# Antibody Fv variants against a sterol-binding domain protein

The target is a sterol-binding domain protein from Cytophagales.

Target sequence: MTLQELTDNIRSRVANADSLDATAKLVTDQGVVFINAKQSPATVSNDDAPADCEMHVSVNDLEKMGTGDLNPMMAFMTGKLKVKGDMGVAMKLGQVMG

Starting Fv, numbered sequentially along each chain: VH: QVQLQESGPGLVKPSETLSLTCTVSGFSINDDNWHWVRQAPGKGLEWLGVIALFGFTYYNTPFTSRLTISVDTSKNQFSLKLSSVTAADTAVYYCARAEIDILDHWGQGTLVTVSS VL: EIVLTQSPDFQSVTPKEKVTITCRASQSVGDSLHWYQQKPDQSPKLLIKHASTLVSGIPSRFSGSGSGTDFTLTINSLEAEDAATYYCQQSNSLPFTFGQGTKLEIK

Folding the sequences together gives this model.
């Protein structure tokens, strides 16, 4: 999966989500996916900027979570998914992505 | 660089609680997952448990009733308590940092002997 | 829980020889398999991460290979300082587990 494919997938998933009044970014081995959920619908870009929540994860592990081959809580507890900043934002985004 | 240092009593009596602290320097304890591992004399490595951000913990199955791992963010420390110890708990205890899912930094280890 | 079985448990080896240590997982761990070296009275030292990635500062005579359930640590042209116990460790799932260790001695 490429960064652009990941970005497009995330954009489609967050398009129907309620506003979280927060910003988040995914910091991956292939680049950044920045989510501005301070508005509805949320916007998604590849620009790197400060966010309320940073999630560090490889694109490969994101794919595994999307297919059900890696449980998100297991990813978090093993360290494959790191969350910096507001955990509540990360949990709400996980529900939207899931 | 990240440095980890275990501290606590080297001798604990049977049935009492083993208590250790790991002091972390060069990095914020809020940024990673923190692990305890032990090694009985002449034996292999045994993973004990992890504490993640926001206080989430996971303990290895044999220790779920006796082990508590906690964090003190104001002191940049995390700790281990193992209750009801026996001679089988005699070991060198290591604290470790996980970078992502890799235990990349380890303390020097501290020997804890359980004896009357 | 994922059991890691190393082979051999012990090996006496001559300097300059190639050494191969294997680690077999009871179920797939993908590439979430790491190798450590431990010398007497020292903490474990990470050598190889994610099956095959050599850690910075580790001599290039060390290499790792494999994925899934079968993994190999290779030491090309063994040196005397490589006498140690070697452990594999998986991070695919909790609890993290270690292999039982492989002790290498020189001679």
């Amino acid at each position: 999966m490429t960064l652009q494919e990941l970005t497009d997938n995330i954009r489609s998933r967050v398009a129907n989500a309620d506003s979280l009044d927060a910003t988040a970014k995914l910091v991956t081995d292939q680049g950044v996916v920045f989510i501005n959920a301070k508005q509805s619908p949320a916007t998604v870009s590849n620009d790197d900027a400060p966010a309320d929540c940073e999630m560090h994860v490889s694109v490969n592990d994101l794919e595994k979570m999307g297919t059900g081959d890696l449980n998100p809580m297991m990813a978090f507890m093993t360290g494959k998914l790191k969350v910096k900043g507001d955990m509540g934002v990360a949990m709400k985004l996980g529900q939207v992505m899931g | 660089q990240v440095q980890l240092q275990e501290s606590g009593p080297g001798l604990v009596k049977p049935s009492e609680t083993l208590s250790l602290t790991c002091t972390v320097s060069g990095f914020s304890i809020n940024d990673d997952n923190w692990h305890w591992v032990r090694q009985a004399p002449g034996k292999g490595l045994e993973w004990l448990g992890v504490i993640a951000l926001f206080g989430f913990t996971y303990y290895n199955t044999p220790f779920t009733s006796r082990l508590t791992i906690s964090v003190d963010t104001s002191k940049n420390q995390f700790s281990l308590k193992l209750s009801s110890v026996t001679a089988a708990d005699t070991a060198v205890y290591y604290c470790a940092r996980a970078e992502i899912d890799i235990l990349d930094h380890w303390g020097q280890g501290t020997l804890v002997t359980v004896s009357s | 829980e994922i059991v890691l079985t190393q082979s051999p448990d012990f090996q006496s080896v001559t300097p300059k020889e190639k050494v191969t240590i294997t680690c077999r997982a009871s179920q797939s761990v993908g590439d979430s398999l790491h190798w450590y070296q431990q010398k007497p009275d020292q903490s474990p030292k990470l050598l190889i991460k994610h099956a095959s990635t050599l850690v910075s500062g580790i001599p290039s005579r060390f290499s790792g290979s494999g994925s899934g359930t079968d993994f190999t640590l290779t030491i090309n042209s063994l040196e005397a300082e490589d006498a140690a116990t070697y452990y594999c460790q998986q991070s695919n799932s909790l609890p993290f587990t270690f292999g039982q260790g492989t002790k290498l001695e020189i001679k």

Every structure and outcome here is a model's prediction, not an experimental result.

## Mutant 1

Relative to the starting design, VL S93I with VL L94Y makes a far poorer predicted binder. Originally, VL Ser93 rests against target Met74, and VL Leu94 against target Met74, Met77 and Thr78. The mutant has no reliable placement on the target. Tyrosine may be too bulky for this helical patch, but the two changes cannot be separated.

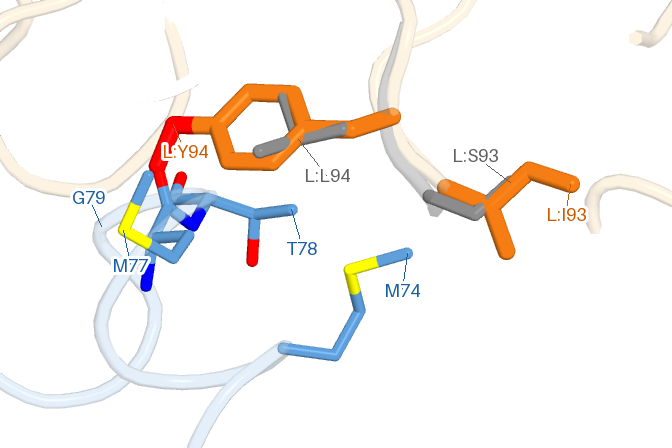
VL L94Y and S93I near target Met74, Met77 and Thr78, with old side chains gray, new ones orange and target residues blue. These views use one predicted model apiece and draw its polar contacts as dashes; the text goes by what most predictions agree on, which may be fewer bonds.

## Mutant 2

When VH F54L, F56R and E99D are modeled, the complex is strongly destabilized. In the current lead, VH Phe54 covers target Met87, VH Phe56 covers target Phe76 and Met77, and VH Glu99 has no steady partner. The mutant's pose is uncertain, though a smaller leucine and a charged arginine plausibly suit this greasy surface less than aromatic rings do.

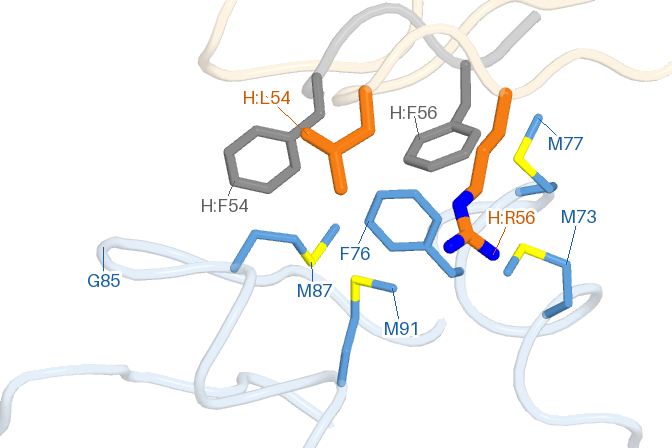
VH F56R and F54L near target Phe76, Met77, Met87 and Met91.

## Mutant 3

The binder with VH D32R, F56I and D101M is predicted to fall far short of the current lead. VH Asp32 and Asp101 form salt bridges with target Lys82 and Lys80, respectively. The mutant removes both acids and the ring against target Phe76 and Met77, and no dependable pose emerges. An arginine near the lysines may add repulsion.

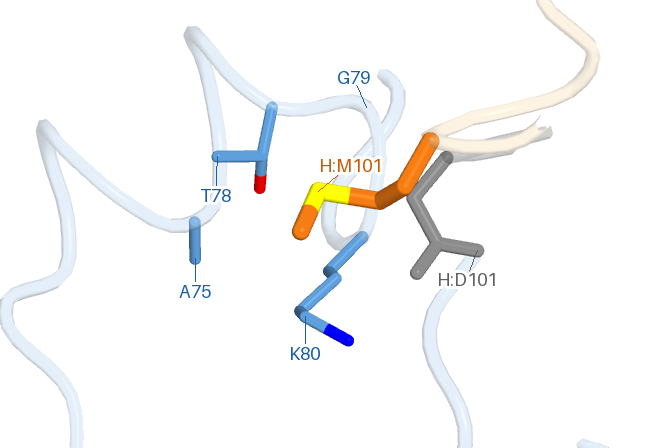
VH D101M, laid onto the earlier design's pose, near target Thr78, Gly79 and Lys80.

## Mutant 4

The short version for VH Y58D: much better predicted binding, so it becomes the current lead. Tyrosine and aspartate both merely graze target Met77, so direct contact does not explain the gain. Nearby, VH Leu53 gains target Lys82 and VH Phe54 gains target Phe76 and Val83, while VH Ala52 loses target Phe76. Removing the ring may let CDR-H2 settle more favorably.

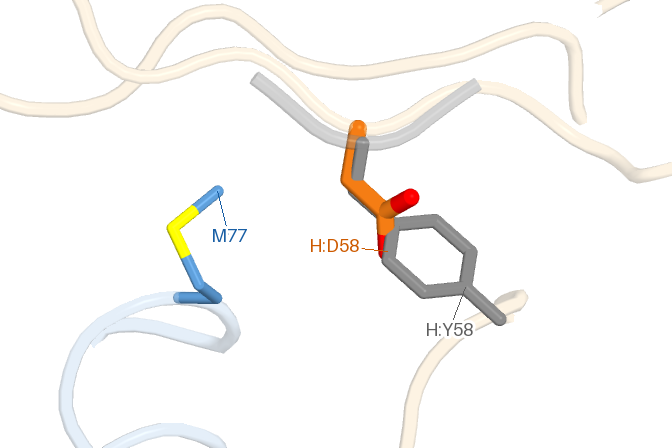
VH Y58D beside target Met77.

## Mutant 5

For the variant with VH L53K, VH I100F and VL N92R, predicted binding strength shrinks sharply. The pose shifts: VH residue 100 moves from target Lys80 to Thr78, VH residue 53 keeps target Phe76 but loses Lys82, and VL residue 92 stays peripheral. The salt bridge from VH Asp32 to target Lys82 also breaks. New packing on target Met73 and Met77 apparently cannot compensate, and the added positive charges may clash with the lysines.

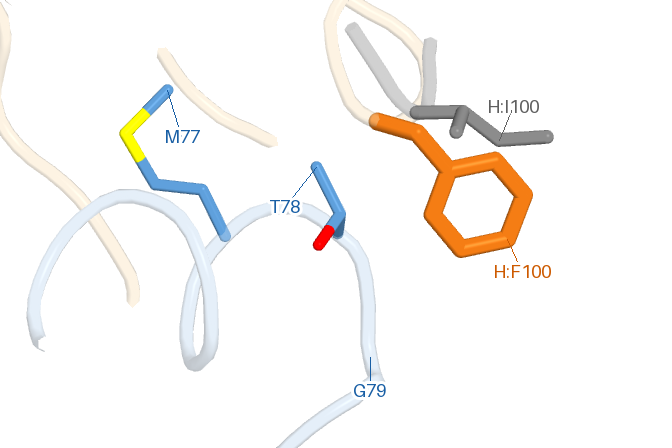
VH I100F near target Met77, Thr78 and Gly79, with the old binder laid onto the new pose.

## Mutant 6

Relative to the current lead, VH D32K with VL S91D and F96W gives a much poorer predicted binder. Lysine replaces the acid paired with target Lys82, tryptophan enlarges the ring against target Thr78, and aspartate replaces a serine that brushes target Thr78 and Lys80. Repulsion and crowding are both plausible, but there is no trustworthy pose to inspect.

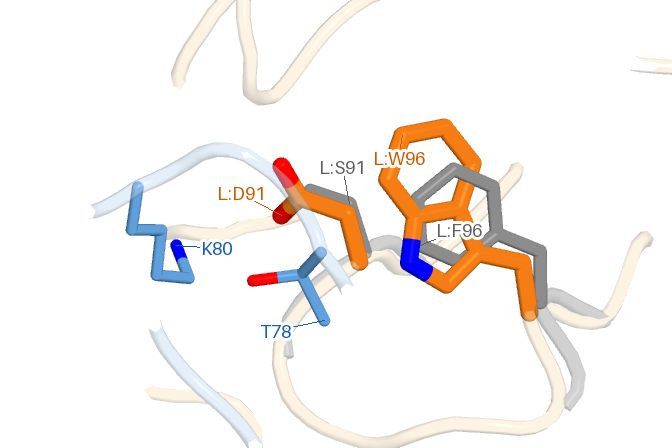
VL S91D and F96W, laid onto the earlier design's pose, near target Thr78 and Lys80.

## Mutant 7

When VH N33D, VH D101G and VL N92R are modeled, the complex is greatly destabilized. In the current lead, VH Asn33 hydrogen-bonds to the backbone of target Met77, VH Asp101 pairs with target Lys80, and VL Asn92 lies near that lysine. The mutant cannot be placed with confidence. It may suffer because aspartate lacks asparagine's donor group, glycine offers no acid, and arginine repels lysine.

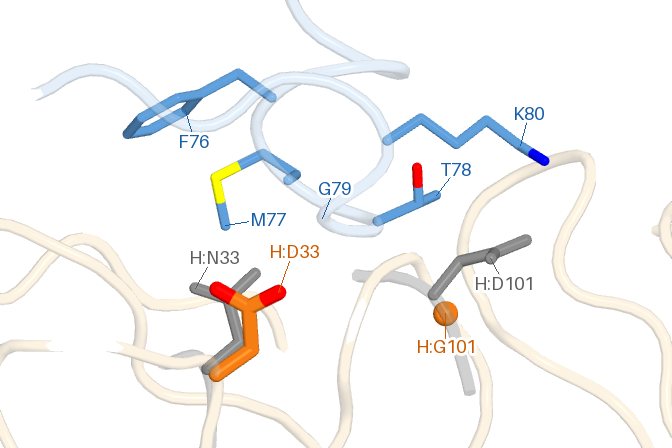
VH N33D and D101G, laid onto the earlier design's pose, near target Phe76 through Lys80.

## Mutant 8

The binder with VH L53T and VL S32D is predicted to outbind the current lead, and both changes carry forward. At VL position 32, a hydrogen bond to target Lys80 becomes a salt bridge, and VL Ser91 adds a backbone hydrogen bond to the same lysine. VH Thr53 gives up leucine's packing on target Phe76 and Lys82, while VH Ala52 regains target Phe76. The charge pair is an attractive explanation, although neither change is tested alone.

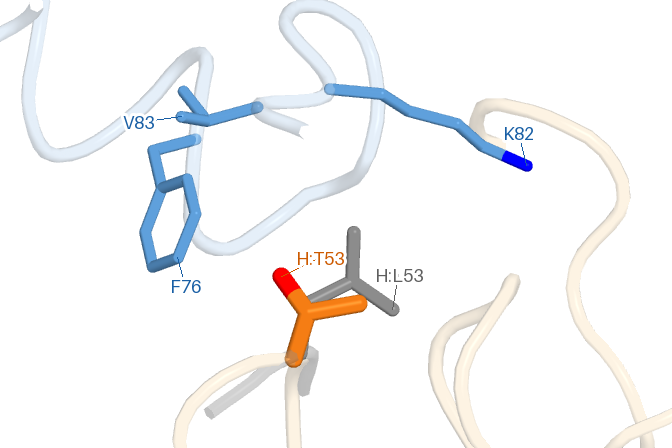
VH L53T near target Phe76, Lys82 and Val83.

## Mutant 9

The short version for VH A52I and I100T: worse binding is expected. VH Ile52 meets target Phe76 and Met77 as alanine does, and VH residue 100 remains loosely engaged. However, VH Asn33 loses its bond to the target Met77 backbone, and VH Phe54 loses target Phe76. The branched isoleucine may push these neighbors away.

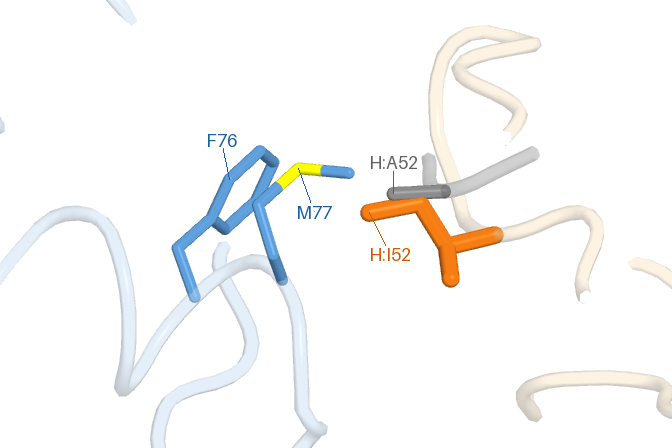
VH A52I beside target Phe76 and Met77.

## Mutant 10

For the VL N92D variant, predicted binding strength persists at about the same level, and the current lead stays. Both side chains only skim target Met74, Thr78 and Lys80. An acid near a lysine apparently earns little when no salt bridge forms.

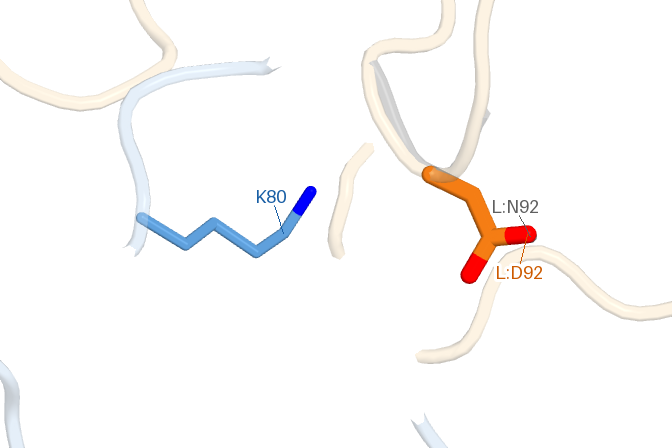
VL N92D beside target Lys80.

## Mutant 11

Relative to the current lead, VH A98E makes a far weaker predicted binder. Alanine scarcely reaches target Lys82, whereas glutamate hydrogen-bonds to the target Gly79 backbone. Meanwhile, hydrogen bonds from the VH Asp31 backbone to target Lys82 and from VH Asn33 to target Met77 disappear. A long, charged side chain probably fits poorly here, costing more than its new bond returns.

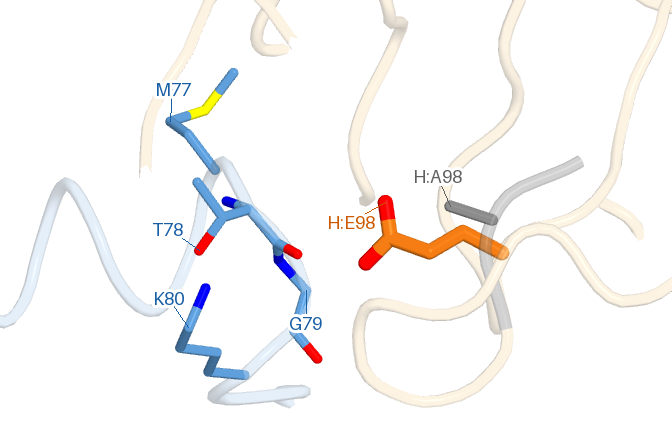
VH A98E near target Met77 through Lys80.

## Mutant 12

When VH D32A, VH I100W and VL N92D are modeled, the complex is stabilized, and this mutant becomes the current lead. Unlike the loosely held isoleucine, VH Trp100 lies against target His56, Lys80 and Lys82; a broad ring suits both histidine and the hydrocarbon stems of lysines. VH Ala32 gives up the salt bridge to target Lys82, but VH Glu99 takes it over.

The VL Asp92 backbone now bonds to target Lys80, VH Asn33 adds a bond to the target Phe76 backbone, and VH Phe56 reaches target Met87. Since VL N92D alone is neutral, the VH pair probably drives the gain.

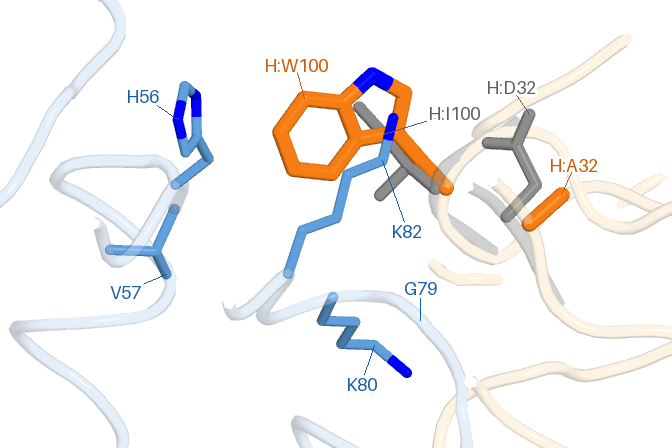
VH I100W and D32A near target His56, Lys80 and Lys82.

## Mutant 13

The binder with VL S91K is predicted to underperform the current lead by a wide margin. The backbone hydrogen bond to target Lys80 survives, but VH Asn33 loses its bonds to target Phe76 and Met77, and VL Leu94 loses target Thr78. A long, positive side chain near the target lysine may pry the interface apart.

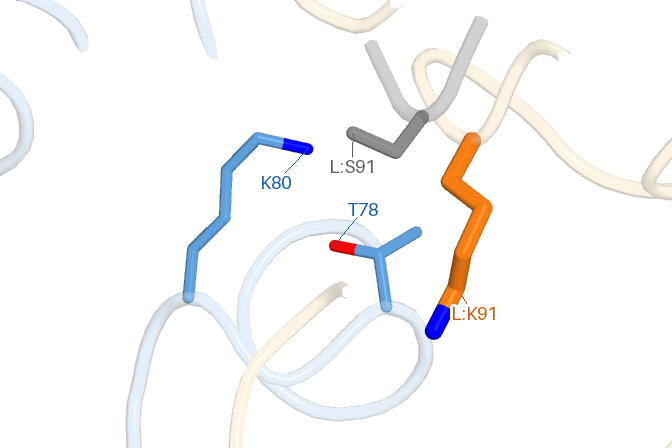
VL S91K near target Thr78 and Lys80.

## Mutant 14

The short version for VH F56Y with VL S93I and F96Y: little difference in predicted binding, so none is kept. VH Tyr56 retains target Phe76, Met77 and Met87 but loses Met91, and VL Ile93 still meets target Met74. VL Tyr96 adds a hydrogen bond to the target Thr78 backbone. Elsewhere, VH Asp101 loses its salt bridge to target Lys80, and VH Asn33 its bond to target Phe76. Gains and losses may cancel. Tolerance of VL S93I here points toward VL L94Y as the problem in mutant 1.

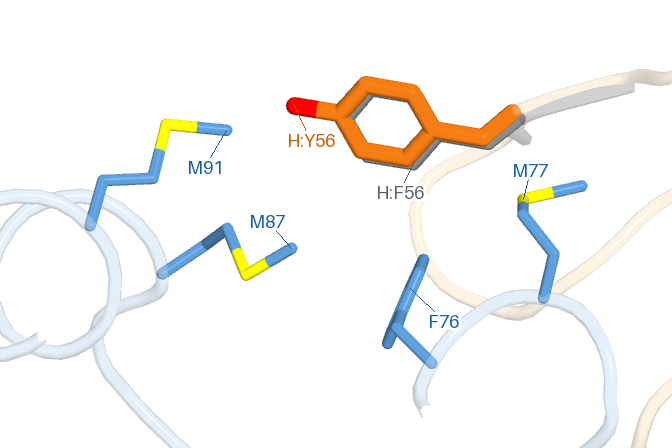
VH F56Y near target Phe76, Met77, Met87 and Met91.

## Mutant 15

For the VL D32I variant, predicted binding strength shrinks. Isoleucine still touches target Lys80 but cannot form aspartate's salt bridge. This single change suggests that the charge matters, supporting the reading of mutant 8.

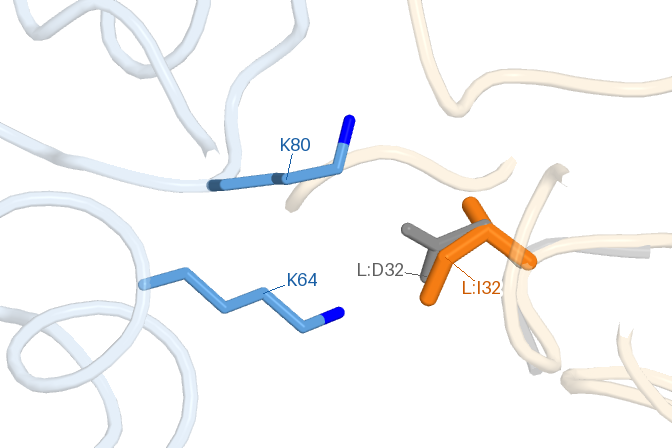
VL D32I near target Lys64 and Lys80.

## Mutant 16

Relative to the current lead, VH A52Q, D58I and W100Q yield a much poorer predicted binder. VH Gln52 bonds to the backbone of target Phe76 and Met77, while VH Asn33 loses those bonds and VH Phe54 loses target Phe76. VH Ile58 leans on target Met77. VH Gln100 touches target His56 and Lys80 and bonds to their backbones, but lacks tryptophan's packing on target Lys82. Polar groups must shed water to bind, so the new bonds may not repay what is displaced.

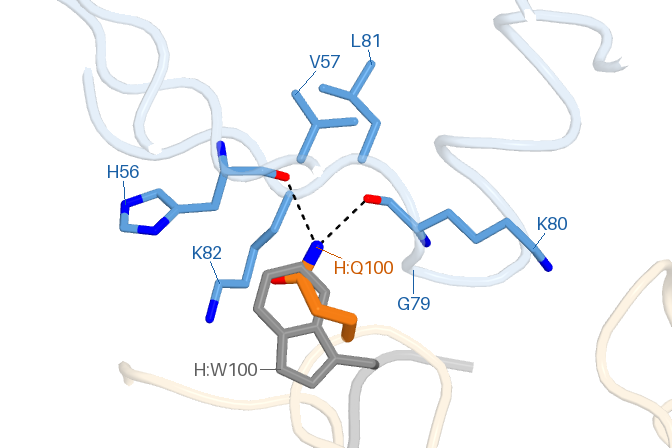
VH W100Q near target His56, Lys80 and Lys82.

## Mutant 17

When VH F54M, VL S93M and VL F96S are modeled, the complex is severely destabilized. VH Met54 keeps target Val83 and Met87 but loses Phe76, VL Met93 keeps target Met74, and VL Ser96 no longer holds target Thr78. VH Phe56 also loses target Met87, and VH Asp101 its salt bridge to target Lys80. Removing both rings likely loosens the fit, though their shares are unresolved.

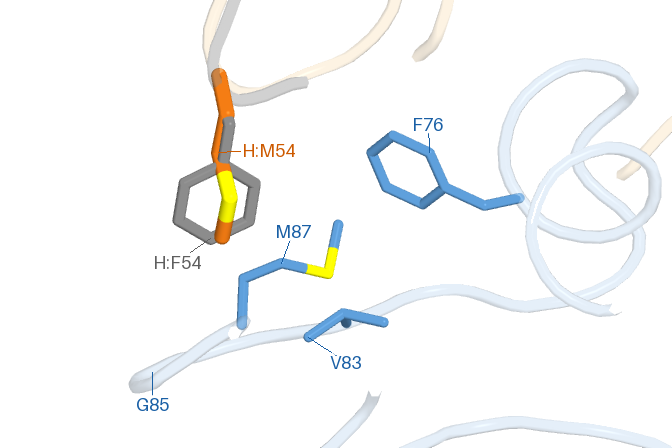
VH F54M near target Phe76, Val83 and Met87.

## What the predictions favor

The best design is mutant 12, predicted to bind far better than the start. It carries VH D32A, L53T, Y58D and I100W, plus VL S32D and N92D.

Final sequence: VH: QVQLQESGPGLVKPSETLSLTCTVSGFSINDANWHWVRQAPGKGLEWLGVIATFGFTDYNTPFTSRLTISVDTSKNQFSLKLSSVTAADTAVYYCARAEWDILDHWGQGTLVTVSS VL: EIVLTQSPDFQSVTPKEKVTITCRASQSVGDDLHWYQQKPDQSPKLLIKHASTLVSGIPSRFSGSGSGTDFTLTINSLEAEDAATYYCQQSDSLPFTFGQGTKLEIK

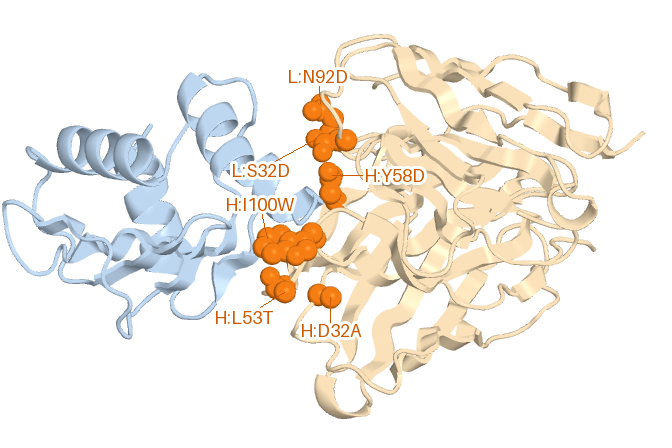
The final complex, with the target pale blue, the binder pale orange and side chains that differ from the start as orange spheres.

On the target's methionine-rich surface, the predictions favor well-fitted hydrophobic side chains: aromatic rings at VH 54 and 56 over target Phe76, Met77, Val83 and Met87, leucine at VL 94 against target Met74, and a ring at VL 96 against target Thr78. They also favor a small residue at VH 52, leaving VH Asn33 room to bond to the target backbone, and aspartate over tyrosine at VH 58.

Around target Lys80 and Lys82, they favor acids placed to form salt bridges, at VL 32, VH 101 and VH 99, with tryptophan at VH 100 spanning both lysines and target His56.

They disfavor lysine at VL 91, glutamate in place of VH Ala98, and loss of the acid at VL 32. Combined changes also argue, less cleanly, against adding positive charge near the lysines, removing the aromatic rings, or enlarging VH 52 and VL 94.